The target was an L-fucosyltransferase from Meloidogyne, possibly a single domain of the enzyme: MGILAEIKKVDINDFYQIFQSPNSPLLIGIHARHGIDLTMHQRNQRYGHTVATSEYYKNAMEFFTKKIKNNLIIFLVISDNMSWAKRNIGGIEGSNKRIFIKYLNSGYREIDMAILAKCNHLIISTGTFSWWSAYLLQTKKNNSKIIYFGDWPKKGSLLERIVEKRDYFMPSWIPMK

The starting design was a 66-residue minibinder: MLIIRLPLKNGSYYEIEAVQYKLGAVITIYLYAFDDDDVTDEDTVRAYEIAKKLARKYNGKIELDF

The site was largely helical. Target residues Trp131, Trp132 and Tyr135 formed an aromatic patch beside Thr128, while Tyr47, Leu158, Leu159 and Ile162 offered another hydrophobic surface. Charge came from its Arg43 and Arg46, and from Glu164 and Asp167. The binder met this site with loops, its first helix and its third and fourth strands. All structures and binding effects described here were computed, not measured.

When I62V and E63R were made together, the binder was predicted to bind better. In its fourth strand, Val62 kept the backbone hydrogen bond to target Asp167 but no longer rested against that residue. Binder Arg63 retained the glutamate's contacts with target Thr128 and Trp131 and added a hydrogen bond to Tyr168. The longer reach may have helped, although neither mutation was tested alone. This design became the current lead.

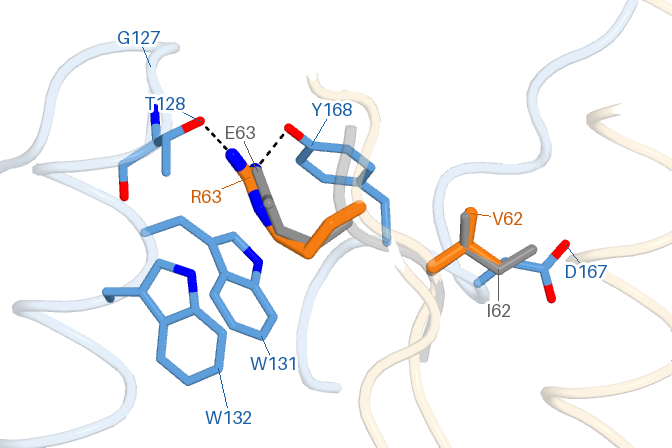
E63R and I62V near target Thr128, Trp131, Asp167 and Tyr168, with old side chains gray, new ones orange and target residues blue. In every panel, a dashed line is a polar contact in that particular model; the discussion ignores those that don't recur across predictions.

Seemingly, the K52E and F66V design had far lower predicted affinity than the current lead, and it was dropped. Lys52, on the binder helix, had formed a salt bridge with target Glu164; glutamate made hydrogen bonds instead but put negative charge beside target Asp167. At the binder's C-terminus, Phe66 had lain against target Tyr47 and Leu159, whereas valine shifted toward Arg33, His49 and Thr128. Repulsion and lost aromatic packing were both plausible costs.

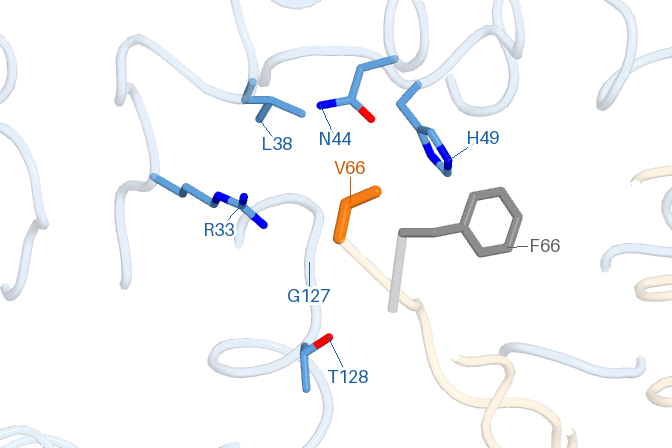
F66V near target Arg33, His49 and Thr128, with the old binder overlaid on the new pose.

In this model, A33R with K61Y appeared to leave the binder worse at binding, so neither was kept. Binder Ala33, in a loop, had only grazed target Arg43, and arginine brought a like charge against it. Binder Tyr61 preserved the lysine's packing with target Trp131, Phe169 and Met170 but lost its hydrogen bonds to the backbone of Arg166 and Phe169. A flexible amine probably suited those carbonyls better than a rigid ring did.

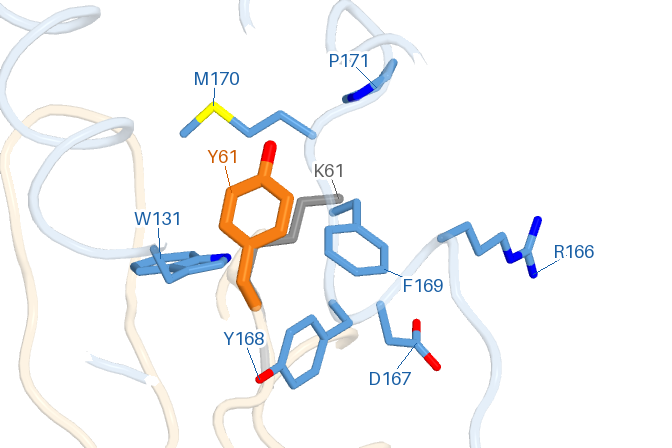
K61Y among target Trp131, Arg166, Phe169 and Met170.

After L23W and V45G, the predicted affinity was about the same, and the current lead stood. Leu23, in a binder loop, had touched target Tyr135, Gln138, Thr139 and Met170; tryptophan held only Tyr135 and Thr139. Binder Val45 had made little contact to lose. A new salt bridge from binder Asp41 to target Arg161 may have offset the thinner packing.

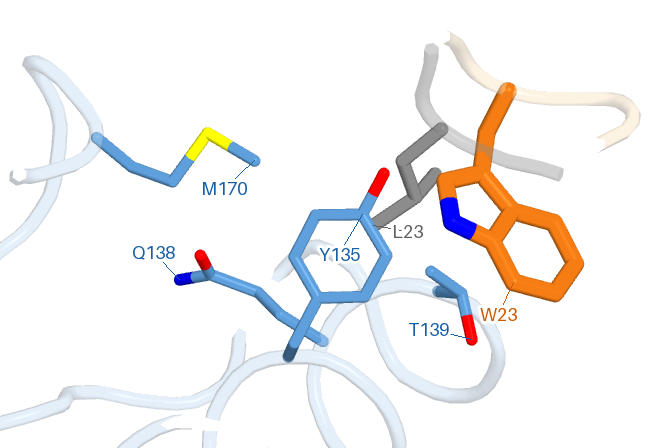
L23W beside target Tyr135, Gln138, Thr139 and Met170.

With Y21L and D65L in place, the binder was expected to bind worse, and both were discarded. Binder Tyr21 had leaned on target Trp132 and Tyr135, but leucine found no lasting contact, and the neighboring loop residues loosened. Binder Leu65 touched target Thr128 yet could not replace the aspartate's hydrogen bond to it. Either loss could have contributed.

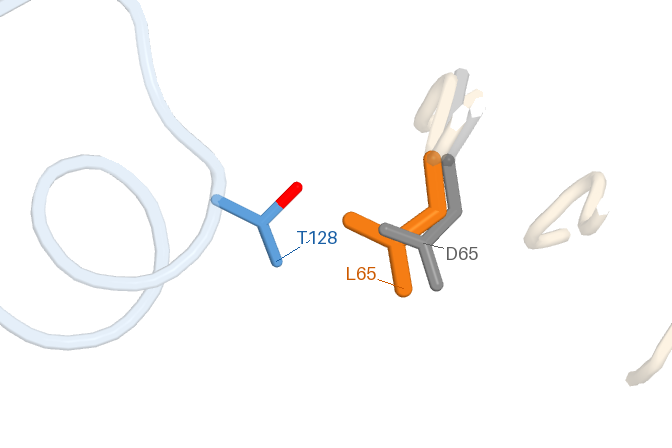
D65L next to target Thr128.

The design carrying T44F and R63I showed higher predicted affinity and became the current lead. On the binder helix, Thr44 had reached target Tyr47 and Leu158; phenylalanine extended to Leu159 and Ile162 as well. Binder Ile63 gave up the arginine's hydrogen bonds but nestled among target Thr128, Trp131, Trp132 and Tyr168. Binder Tyr14 also gained a hydrogen bond to target Tyr47. Both mutations put nonpolar side chains against largely nonpolar surfaces, which likely explained their joint benefit.

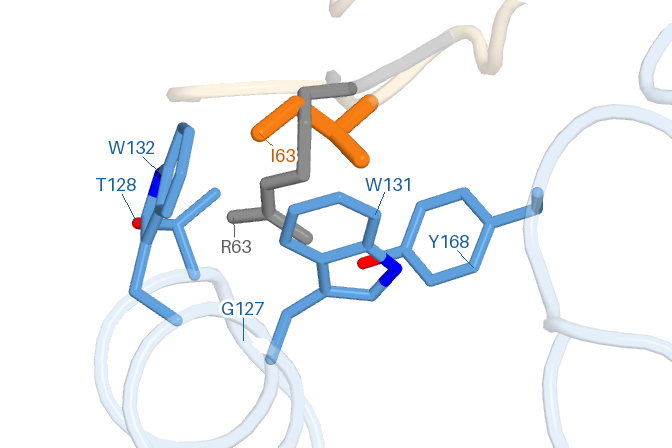
R63I among target Thr128, Trp131, Trp132 and Tyr168.

In the model, F44W with F66L left the binder far worse at binding, and the pair was set aside. Binder Trp44 reached the same target residues as phenylalanine, so its extra bulk found no new partner. Binder Leu66 left target Arg43 and Tyr47 for His49 and Leu159. Binder Tyr14 and Leu31 also lost hold of target Tyr47, suggesting that the arrangement around this ring had been disturbed.

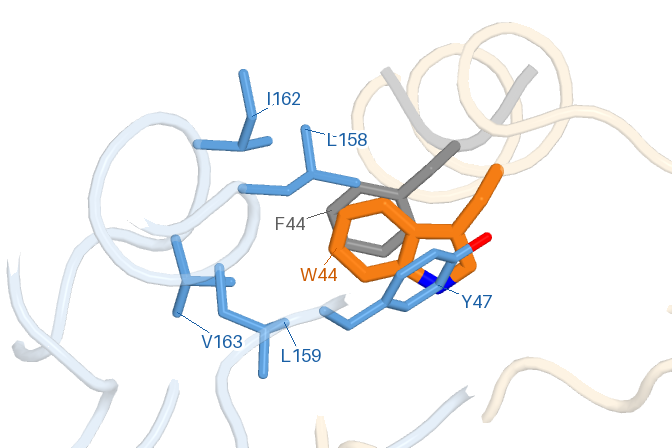
F44W against target Tyr47, Leu158, Leu159 and Ile162.

After D36E and V62I, the computed affinity was essentially unchanged, and neither was retained. Binder Asp36 had only brushed target Arg46, while the longer glutamate formed a salt bridge with Arg43. Binder Ile62 regained packing against target Asp167 and kept the backbone bond. The added contacts brought no evident benefit, perhaps because an exposed ion pair must compete with water.

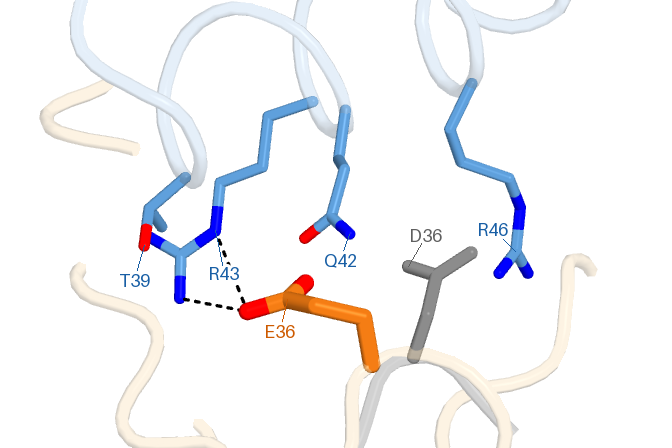
D36E near target Arg43 and Arg46.

When V26L and F66Y were combined, the binder was predicted to bind far worse, and the current lead remained. In the binder's third strand, Leu26 met target Trp131, Trp132 and Tyr135 just as valine had. Binder Tyr66, however, abandoned target Arg43 and Tyr47 for Leu38, His49, Thr126 and Gly127, and binder Tyr14 lost its bond to target Tyr47. The added hydroxyl may have favored a less useful placement, though crowding at position 26 could not be excluded.

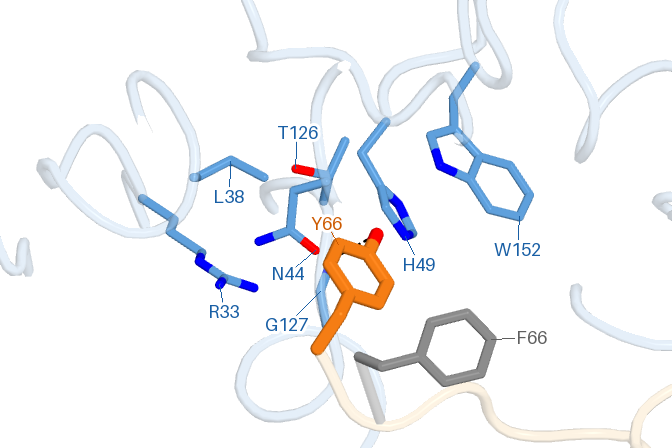
F66Y near target Leu38, His49, Thr126 and Gly127.

Seemingly, the L31V and V62I design matched the current lead in predicted affinity, and it was not carried forward. Leu31, in the binder's third strand, had rested against target Arg43 and Tyr47, which the shorter valine scarcely reached. Binder Ile62 again added contact with target Asp167. Either these effects were small or they cancelled.

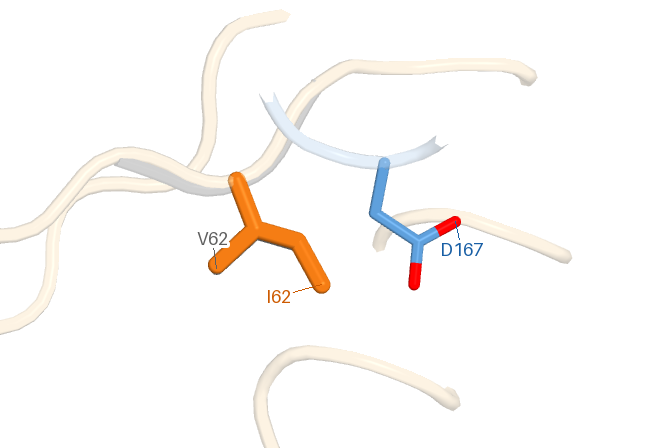
V62I beside target Asp167.

In this model, L23F with F66L appeared to weaken binding, and both were rejected. Binder Phe23 kept most of the leucine's contacts but lost target Met170, while binder Gly24 and Val26 slipped from target Tyr135. Binder Leu66 still touched target Tyr47 but lost Arg43 and the backbone bond to His49. Since another aromatic at position 23 had been tolerated, the loss of Phe66 was the likelier cause.

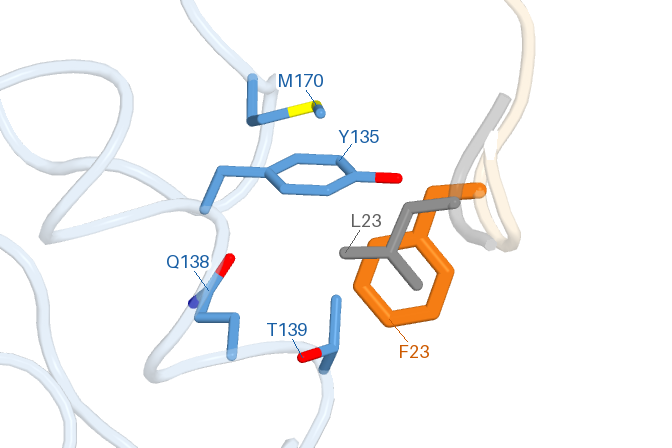
L23F beside target Tyr135, Gln138, Thr139 and Met170.

After V39M and L64F, the predicted affinity stayed about level, leaving the current lead in place. Met39, in a binder loop, kept the backbone bond to target Arg46 and added contact with Tyr47. Binder Phe64 extended the leucine's reach from target Trp152 and Leu159 to Val163 and Tyr168. Next door, binder Asp65 lost its hydrogen bond to target Thr128, which may have offset the fuller packing.

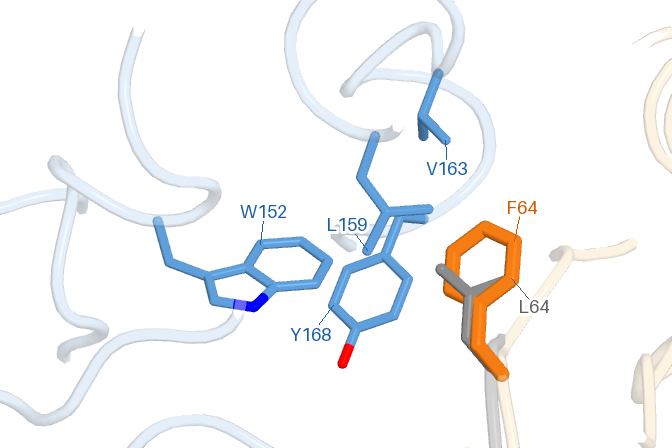
L64F among target Trp152, Leu159, Val163 and Tyr168.

With L31I and L64F, the binder was expected to bind about equally well, and these too were left out. Binder Ile31, branched close to the backbone like valine, largely withdrew from target Arg43 and Tyr47. Binder Phe64 made the same wider contacts as before, and binder Asp65 again lost its bond to target Thr128. The pocket apparently accepted a ring without rewarding it.

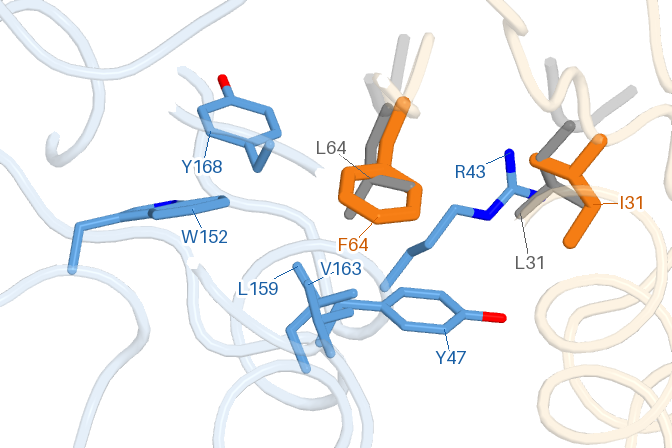
L64F and L31I with target Arg43, Tyr47, Trp152, Leu159, Val163 and Tyr168.

The Y21L and L23A design had much the same predicted affinity as the current lead and did not replace it. Neither new residue held the target steadily, and the binder loop gave up its contacts with target Trp132, Tyr135, Gln138, Thr139 and Met170. So small an effect was hard to explain from the contacts. It suggested that the loop mattered little, and that D65L had been the costlier partner of Y21L earlier.

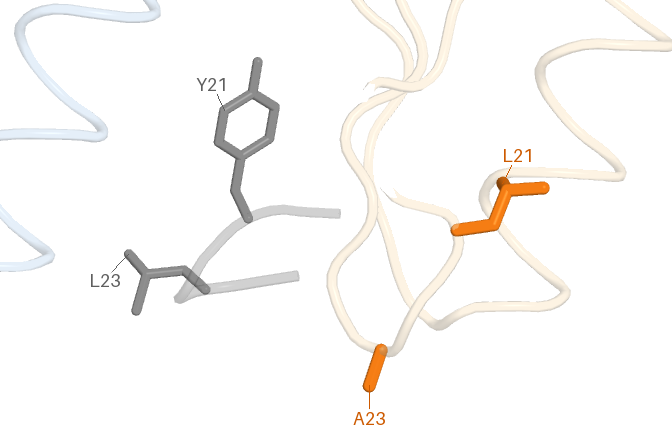
L23A and Y21L, with the old binder overlaid on the new pose and no target residue close enough to be drawn.

In the model, I63S with L64A left the binder far worse at binding, and the pair was discarded. Binder Ser63 still touched target Trp131 and hydrogen-bonded to Trp132, but lost Thr128 and Tyr168. Binder Ala64 no longer reached target Trp152 or Leu159. Shrinking both side chains probably left hydrophobic surface uncovered, a loss that new polar contacts did not repay.

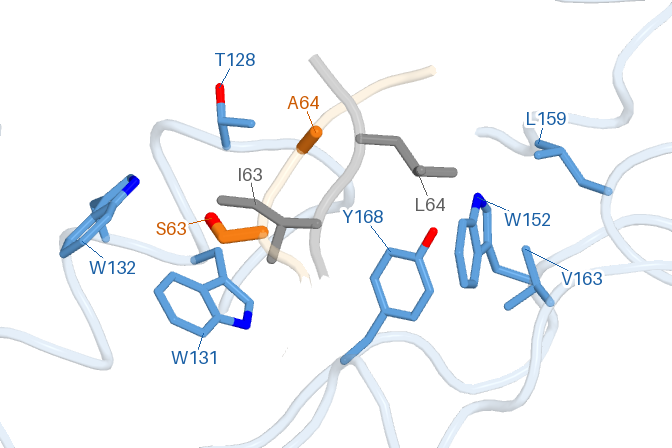
I63S and L64A near target Thr128, Trp131, Trp132, Trp152, Leu159 and Tyr168.

The best design overall carried T44F, I62V and E63I, the last reached by way of arginine. It had a confidently modelled interface and was predicted to bind far better than the starting design: MLIIRLPLKNGSYYEIEAVQYKLGAVITIYLYAFDDDDVTDEDFVRAYEIAKKLARKYNGKVILDF

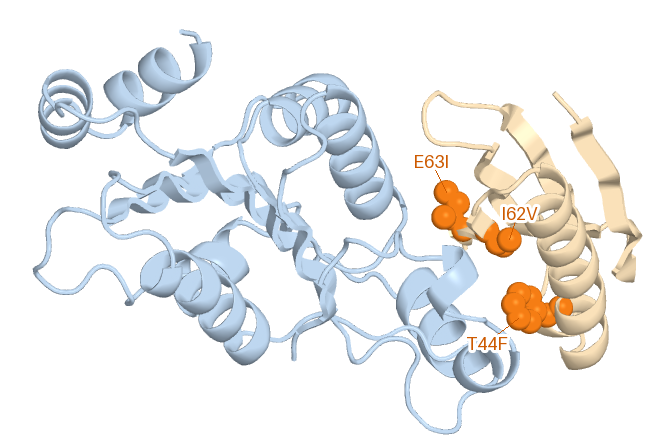
The final complex, with the target pale blue, the binder pale orange and the side chains that differ from the start as orange spheres.

The predictions favored hydrophobic packing from the binder's helix and C-terminal segment, although paired mutations left individual contributions uncertain. They favored phenylalanine at binder position 44 against target Tyr47, Leu158, Leu159 and Ile162, isoleucine at 63 against the target's Trp131 and Trp132, and leucine or phenylalanine at 64 against its Trp152 and Leu159. Binder Phe66, beside target Tyr47, appeared especially worth keeping, since every design that replaced it fared worse.

Around this core, the predictions favored binder Lys52 facing target Glu164, binder Lys61 bonding to the target backbone, and probably Asp65 near target Thr128. Binder position 62 bonded through its backbone and accepted valine or isoleucine, while positions 21, 23, 31, 36 and 39 appeared tolerant. The changes to avoid, on these predictions, were replacing Phe66, shrinking positions 63 and 64 together, and placing like charges beside the target's Arg43 or Asp167.